# Shaping a helical minibinder against an actinomycete zinc-finger protein

The target is a zinc-finger protein from Actinomycetes, or possibly one domain of it.

Target sequence: MSDWSSLERFLRTDPLDAGCAGTFALLDLYVEERLAGGDPEERFPGVAVHLRSCDPCLDDYEGLLAAVET

The binder is an 84-residue miniprotein with three helices.

Starting sequence: PPSSKDHAAASKRIALMLLEAMKILKRIVGAEEAMKLMQELKAKVLKIVEAAKKAPSKEALEENLRRVEKAKEDIIREAERIAN

The two are predicted to dock like this:
């Protein structure tokens, strides 16, 4: 049943270290900027850099974004 | 039994509740403590989602969504206690 898979991806993600905490601090704003049609990469460039290099945080972001968009 | 459309709608409603919880928790206790509280909430919600996937009726599915809402309310109250 793949209807739950994006939400479960978000739910299973566990931040690993202090660099991940910085991304978490801004993650809701990052997701909301994307949903509003804005440019979250321009507004939060540090988050964008971290997401390119941290698979757990990328999973967290992609899971949450996909789950709220459906 | 719930349809694929019912499941997709429930999943989205839960995801939106969690996004809202992140915003509220960060406002009450700040980002670091909100991260810890969100991990607690995620663990509780994951168990509820496991039950929701097996819900035999739309009514049972809605009861699981009420349990997610309760878990969200409980974690917010915990954050308020920490902030006081």
């Amino acid at each position: 049943m793949s209807d739950w898979s994006s939400l479960e991806r978000f739910l299973r993600t566990d931040p690993l270290d202090a660099g991940c905490a910085g991304t978490f601090a801004l993650l809701d704003l990052y997701v909301e900027e994307r949903l509003a049609g804005g440019d979250p990469e321009e507004r939060f460039p540090g988050v964008a850099v971290h997401l390119r290099s941290c698979d757990p945080c990328l999973d967290d972001y992609e899971g949450l974004l996909a789950a709220v968009e459906t | 039994p719930p349809s694929s459309k019912d499941h997709a709608a429930a999943s989205k409603r839960i995801a939106l509740m969690l996004l809202e919880a992140m915003k509220i928790l960060k406002r009450i206790v700040g980002a670091e403590e909100a991260m810890k509280l969100m991990q607690e909430l995620k663990a509780k919600v994951l168990k509820i989602v496991e039950a929701a996937k097996k819900a035999p009726s739309k009514e049972a599915l809605e009861e699981n969504l009420r349990r997610v809402e309760k878990a969200k309310e409980d974690i917010i109250r915990e954050a308020e206690r920490i902030a006081n």

The target's site is mostly helical. One stretch presents nonpolar W4, L7, F10 and L11 among charged D3, E8 and R12, then runs into a loop containing P15. Another offers F24, A25 and acidic D28 and E32, while the C-terminal end adds L64, A67 and V68. The binder covers this surface mainly with helices 1 and 2.

Nothing here comes from a binding experiment: every structure and every effect is a prediction. Each mutant is built from and compared with the parent, meaning the best design so far.

## Helix 2 and the surface around target F10 and F24

The first mutant combines A31R, M35Y and V49A, and is expected to reduce affinity. In the parent, binder A31 rests on target A25, binder M35 on target P15, A21 and F24, and binder V49 on target W4 and L11. Two contacts gain bulk and the third loses it, so crowding or a gap could be responsible. The mutant cannot be placed reliably on the target, and the parent stays.

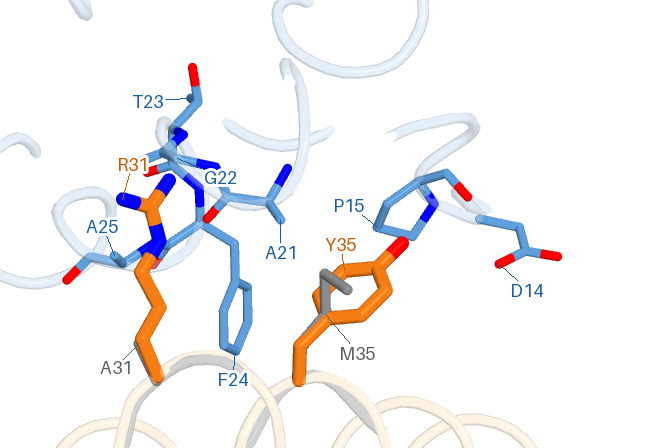
M35Y and A31R laid onto the parent's pose near target P15, A21, F24 and A25, with old side chains gray, new ones orange and target residues blue. Here and below, any dashes link polar atoms that lie close in one sampled model; only those that persist from model to model count as bonds in the text.

H7E with M35L is predicted to diminish binding and is dropped. Binder H7 lies against target D3 and W4 and hydrogen-bonds to the latter. The new contacts are uncertain, but glutamate would plausibly be repelled by the target's aspartate. Branched leucine may also follow target P15, A21 and F24 less closely than flexible methionine.

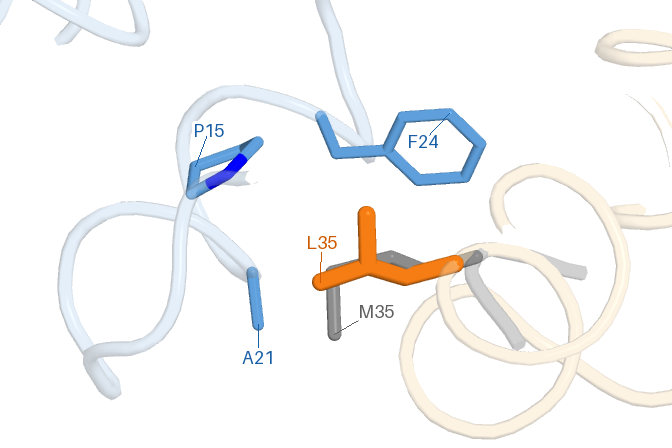
M35L beside target P15, A21 and F24.

K42R with L65I leaves predicted binding about the same, so the parent is retained. Binder K42 hydrogen-bonds to the backbone of target F10 and T13, lies against F10 and L11, and forms a salt bridge with target D60. Arginine, also long and positive, reproduces all of this, although binder M35 and Q39 lose touch with target P15. Binder position 65, on helix 3, has no lasting target contact in either form.

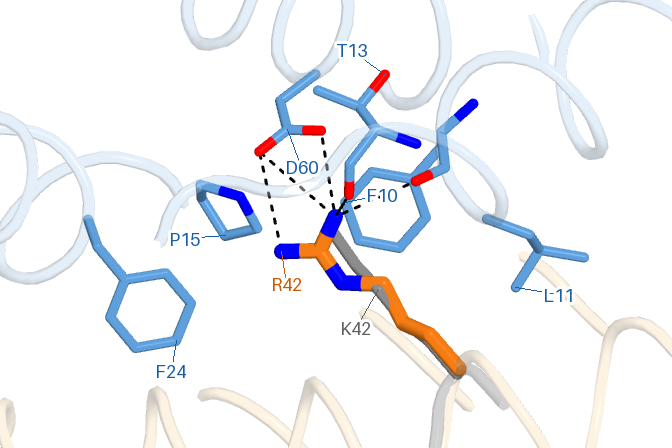
K42R among target F10, L11, T13 and D60.

Together, A10I, K42L and V49R are computed to be unfavorable and are not kept. No dependable complex emerges, but the parent suggests several causes. Leucine cannot make the polar contacts of binder K42, isoleucine may crowd target W4 where binder A10 fits, and arginine brings a charge to the spot where binder V49 meets target W4 and L11.

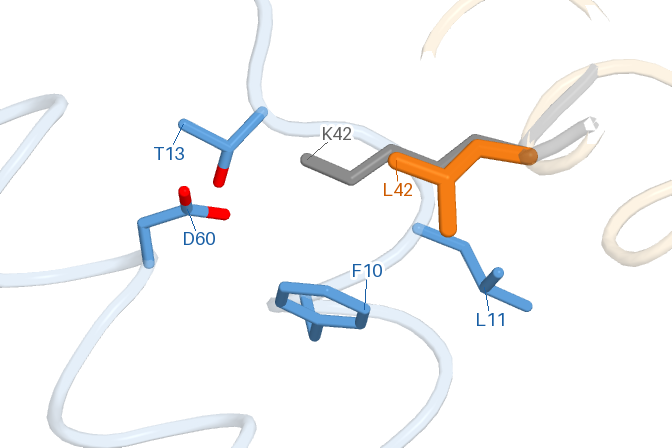
K42L laid onto the parent's pose, with target F10, L11, T13 and D60.

I14V with K42M is expected to enhance affinity, and this mutant becomes the parent. Binder M42 gives up lysine's hydrogen bonds and salt bridge but nestles against target F10, L11, T13, P15 and F24. Burying a charge means stripping away its water, so a long, flexible, neutral chain may suit this largely nonpolar pocket better. Binder V14 keeps the contact with target L7 and loses W4, while binder L18 gains target L11. Either mutation could contribute to the result.

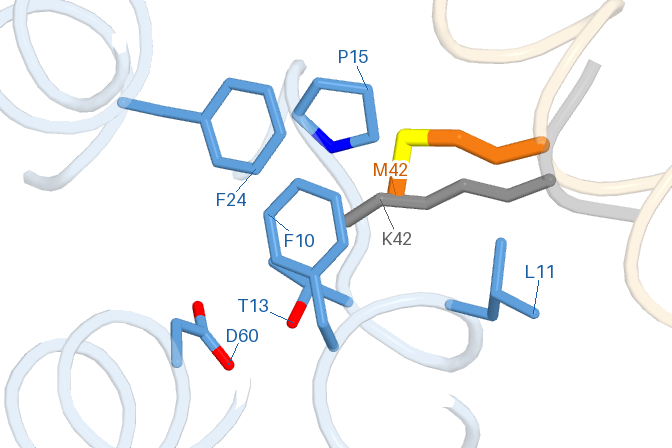
K42M among target F10, L11, T13, P15, F24 and D60.

## Helix 1 and the target's C-terminal end

The pair K12R and K26L is predicted to diminish binding, leaving the parent in place. Binder K12 lies along target V68 and T70, while binder K26 hydrogen-bonds to the backbone of target A25 and pairs with target D28. Arginine preserves the charge, whereas leucine can make neither polar contact. That makes K26L the likelier cause, though the mutant's position on the target is unresolved.

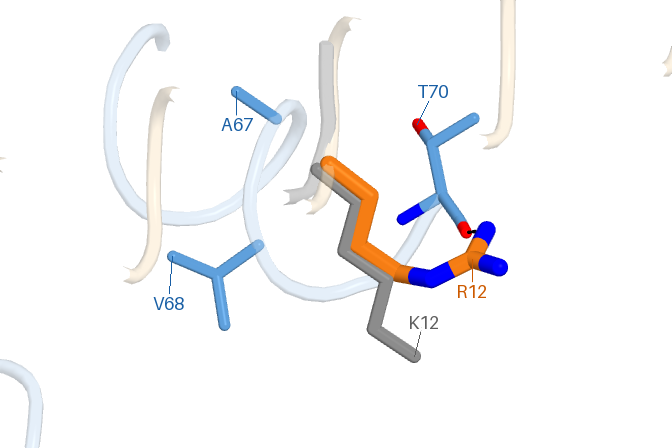
K12R next to target A67, V68 and T70.

A mutant carrying A15E, L18A and K53E is expected to reduce affinity greatly and is discarded. It yields no trustworthy pose, and each mutation has a plausible cost. A15E puts a charge against nonpolar target A67 and V68. L18A removes most of a side chain that covers target F10 and L11. K53E replaces the salt-bridge partner of target E8 with a like charge.

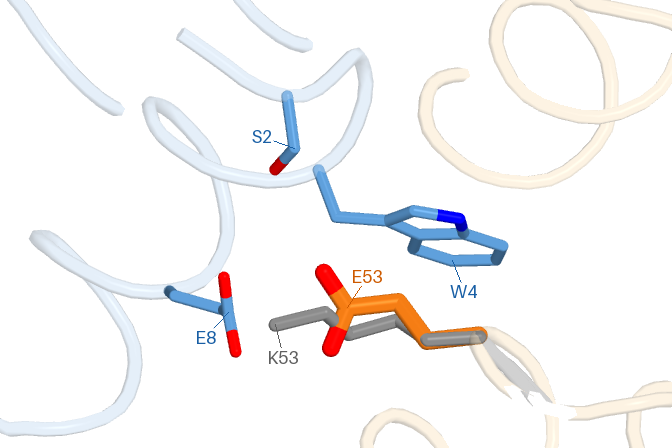
K53E laid onto the parent's pose near target S2, W4 and E8.

Introducing S11Y, V14W and M22W is computed to be unfavorable, so the parent stands. Binder S11 sits against target W4, binder V14 against target L7, and binder M22 against target F24 and D28. Three large aromatic side chains on this closely fitted face may hold helix 1 away from the target, although the modelled complex is too uncertain to show it.

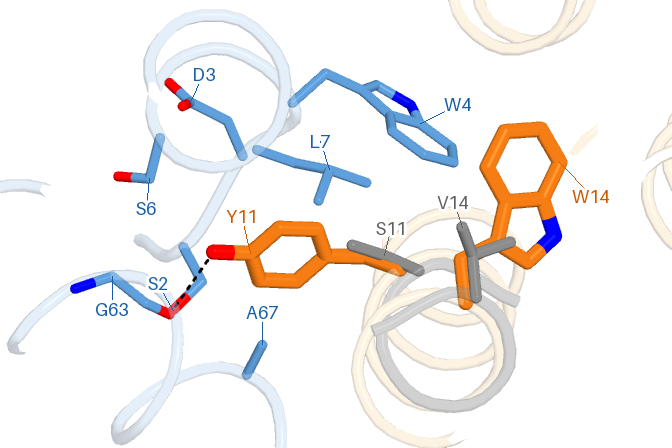
S11Y and V14W with target D3, W4, L7 and A67.

The combination of A15T, V45I and L61M is predicted to boost binding, and all three pass into the new parent. Binder T15 keeps alanine's contacts with target A67 and V68 and also reaches L64, suggesting room for a slightly larger, uncharged residue. Binder I45 meets target L11 as valine does, and binder M61 only grazes target W4, against which leucine rests.

Elsewhere, binder S11 and K12 gain hydrogen bonds to the backbone of target D3 and V68, respectively, while binder L19 loses target V31 and L64. With so much shifting, no single mutation can take the credit.

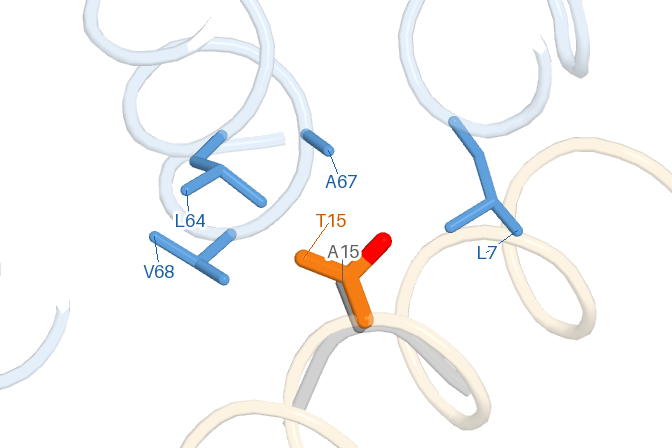
A15T facing target L7, L64, A67 and V68.

## Around target W4 and L11, and across to D28

E20D, I45V and A52M together are expected to enhance affinity and are carried forward. Binder position 20 makes no persistent target contact, and position 45 returns to valine while still touching target L11. Binder M52 meets target W4, as alanine does. Its longer chain may cover the indole ring more fully, but the contact partners are unchanged at these positions and do not explain the gain.

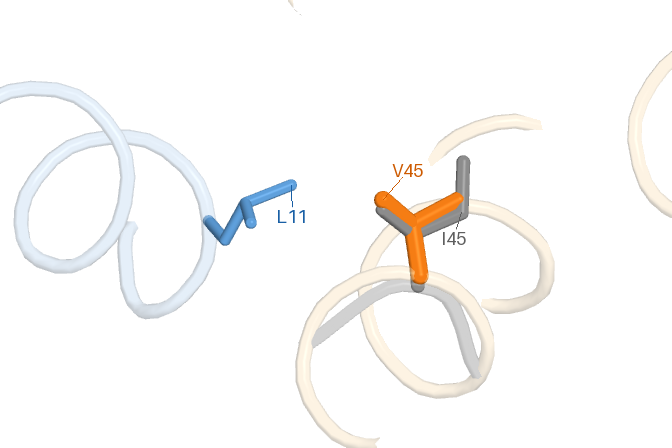
I45V against target L11.

Making the three reversions T15A, M42K and M52A is computed to be strongly unfavorable, and the parent is kept. Binder A15 touches target A67 and V68 but not L64, and binder A52 still touches target W4. Binder K42 recovers its backbone hydrogen bonds and its salt bridge with target D60, yet gives up target P15 and F24. Binder L18 also loses target L11. The restored polar bonds apparently fail to make up for the lost nonpolar packing.

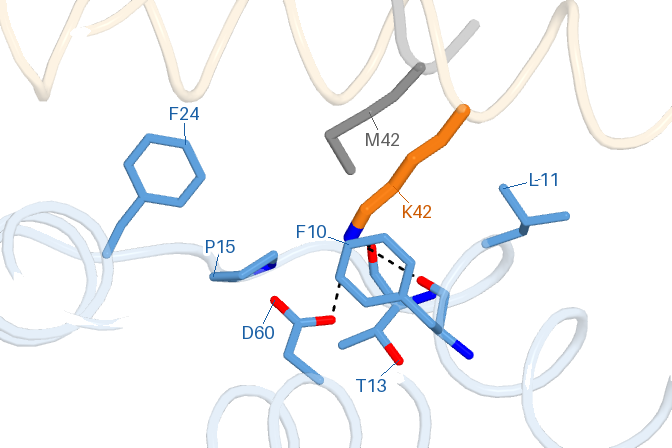
M42K with target F10, L11, T13, P15, F24 and D60.

A8P with L19S is predicted to diminish binding sharply and is set aside. Binder A8 only brushes target D3 and T70, but proline lacks the backbone NH that a helix needs and may distort helix 1. Serine would also remove much of the bulk that binder L19 lays against the target around D28. Without a reliable pose, both explanations remain inferences.

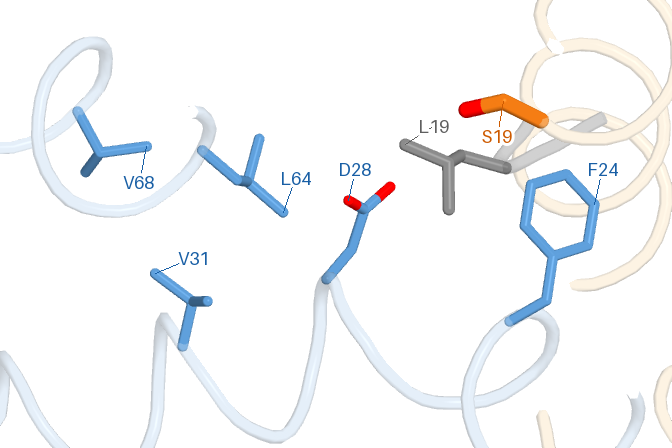
L19S near target F24, D28, V31, L64 and V68.

P1S with H7V is computed to be favorable and gives the next parent. Binder position 1 has no stable target contact before or after. Binder V7 loses histidine's hydrogen bond to target W4 but fits against target S2, D3 and W4, so a compact nonpolar group seems sufficient here. Binder S4 and S11 also lose hydrogen bonds to target D3, and binder E50 now lies near the like charge of target E8. The contacts therefore explain the gain only in part.

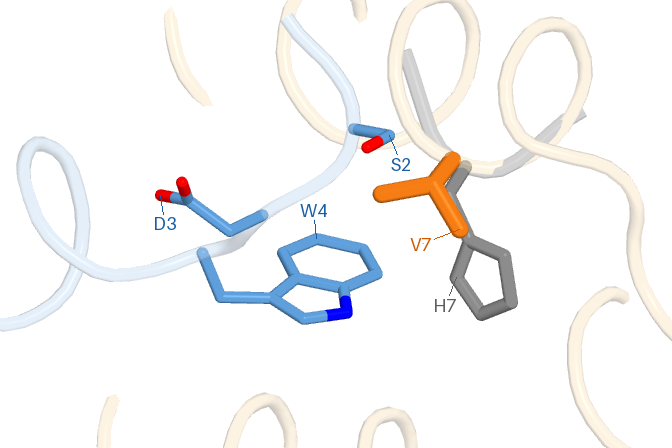
H7V beside target S2, D3 and W4.

Pairing E50K with M52L is expected to reduce affinity substantially, and neither is kept. Binder E50 is close to target E8 but also forms a salt bridge with target R12, so lysine could relieve one repulsion only to create another. Leucine at binder position 52 may fit target W4 less well than methionine. The mutant's placement is too doubtful to separate these effects.

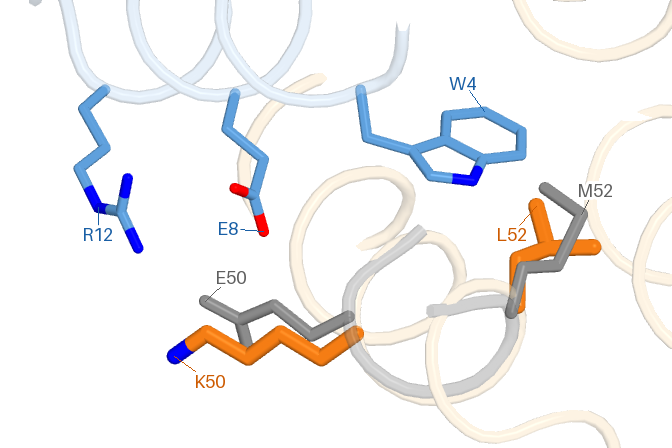
E50K and M52L with target W4, E8 and R12.

## The acidic patch at target D28 and the nonpolar faces of both helices

L19M with K26E is predicted to diminish binding greatly and is rejected. In the parent, binder L19 and K26 both contact target D28, the lysine through a salt bridge. Methionine is a mild substitute for leucine, whereas glutamate would set one negative charge against another. Repulsion is the simplest reading, though no well-defined complex supports it.

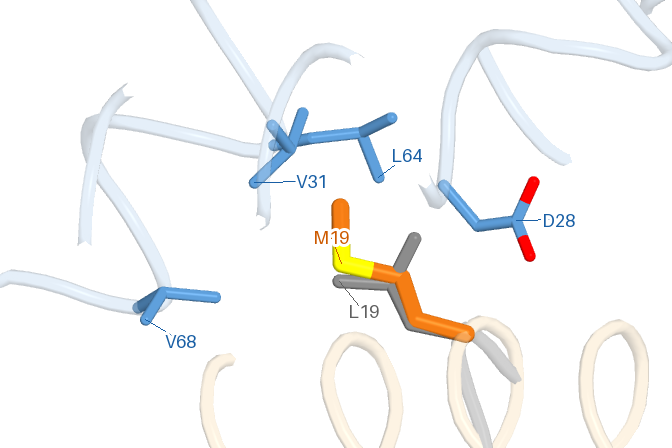
L19M laid onto the parent's pose near target D28, V31, L64 and V68.

The mutant with M42K and E50D is computed to be highly unfavorable, so the parent continues. Its contacts cannot be assigned with confidence. Lysine would return a charge to the pocket that binder M42 fills between target F10, L11, P15 and F24. Aspartate keeps the charge of binder E50 but may be too short to reach target R12.

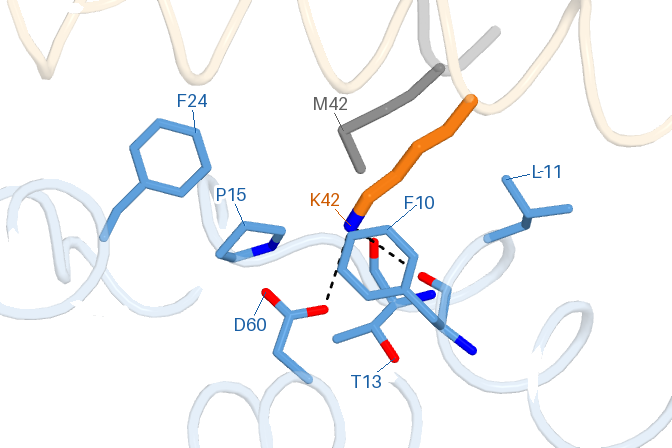
M42K amid target F10, L11, P15, F24 and D60.

S11T with M22V is expected to reduce affinity and is not adopted. Binder T11 keeps target W4 and adds a contact with L7. Binder V22 still touches target D28 but no longer reaches F24. Losing that aromatic contact may outweigh the addition, and both new residues are beta-branched, a shape that helices tend to accommodate less readily.

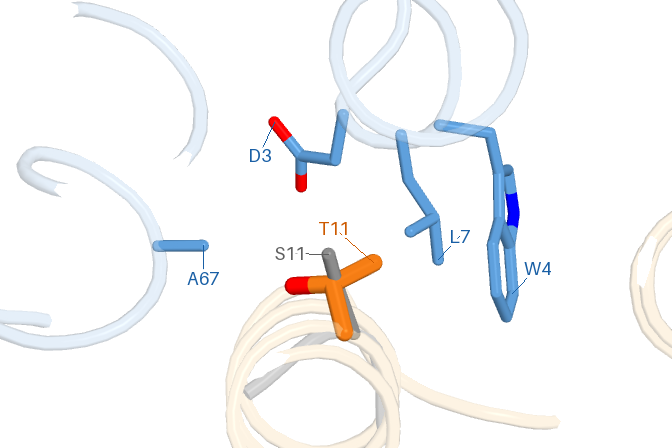
S11T with target D3, W4, L7 and A67.

Combining L19W, K23R and M52L is predicted to diminish binding markedly, and the parent is unchanged. Binder W19 spreads across target D28, V31 and V68, but binder K12 loses both its packing and its backbone hydrogen bond with target V68. Binder R23 merely skims target D28, without lysine's salt bridge to target E32, while binder L52 still meets target W4. The tryptophan may win its contacts at its neighbors' expense.

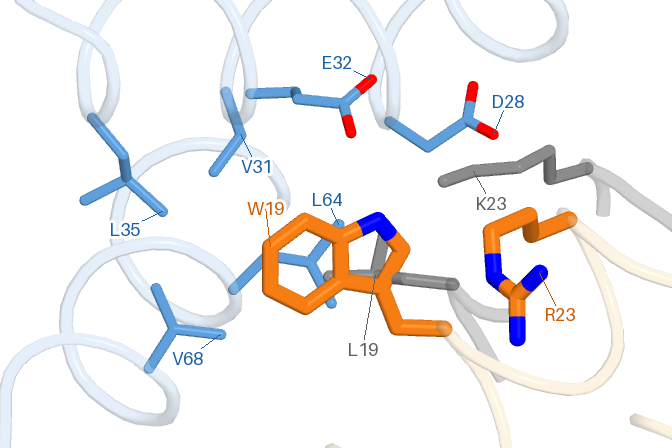
L19W and K23R facing target D28, V31, E32 and V68.

P2S, V7E and T15A together are computed to be strongly unfavorable and are not carried forward. Binder position 2 holds no steady contact in either form. Binder E7 keeps target W4 but places its negative charge near target D3, the repulsion suspected for H7E. Binder A15 again touches target A67 and V68 without reaching L64. Both changes may contribute.

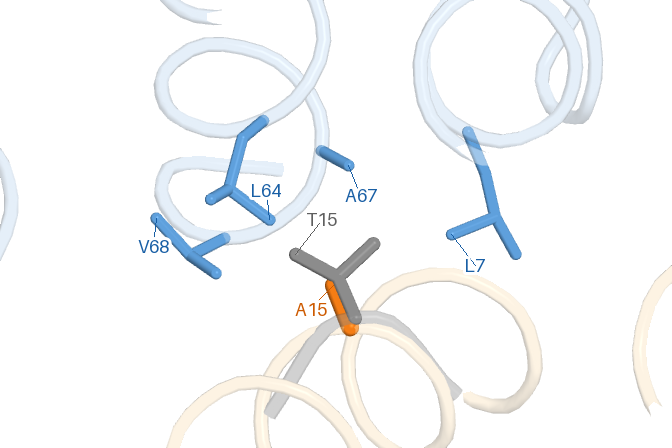
T15A with target L7, L64, A67 and V68.

## The whole interface

The best design is the parent formed by adding P1S and H7V, and it is predicted to bind far better than the starting design. In all, it carries P1S, H7V, I14V, A15T, E20D, K42M, A52M and L61M.

Final sequence: SPSSKDVAAASKRVTLMLLDAMKILKRIVGAEEAMKLMQELMAKVLKIVEAMKKAPSKEAMEENLRRVEKAKEDIIREAERIAN

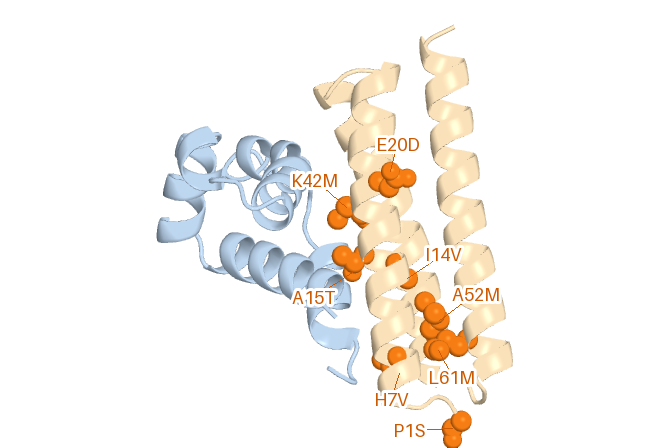
The final complex, with the target pale blue, the binder pale orange and side chains that differ from the start as orange spheres.

Because every mutant changes several residues, preferences at single positions are inferences. The predictions favor a closely fitted nonpolar core. Binder position 42 suits a flexible, neutral methionine between target F10, L11, P15 and F24, supported by binder L18 and a side chain at 22 long enough to reach target F24. Around target W4, L7 and L11, they favor valine at binder positions 7, 14, 45 and 49 and methionine at 52. A modest, uncharged threonine at binder position 15 suits target L64 and A67.

At the rim, the predictions favor complementary charges: binder K23 with target E32, binder K26 with target D28, binder E50 with target R12, and binder K53 with target E8. They disfavor designs that put glutamate at binder positions 7, 15, 26 or 53, return lysine to 42, or shorten L18, L19 or M22, along with those that add proline or bulky aromatics to the contact face of helix 1.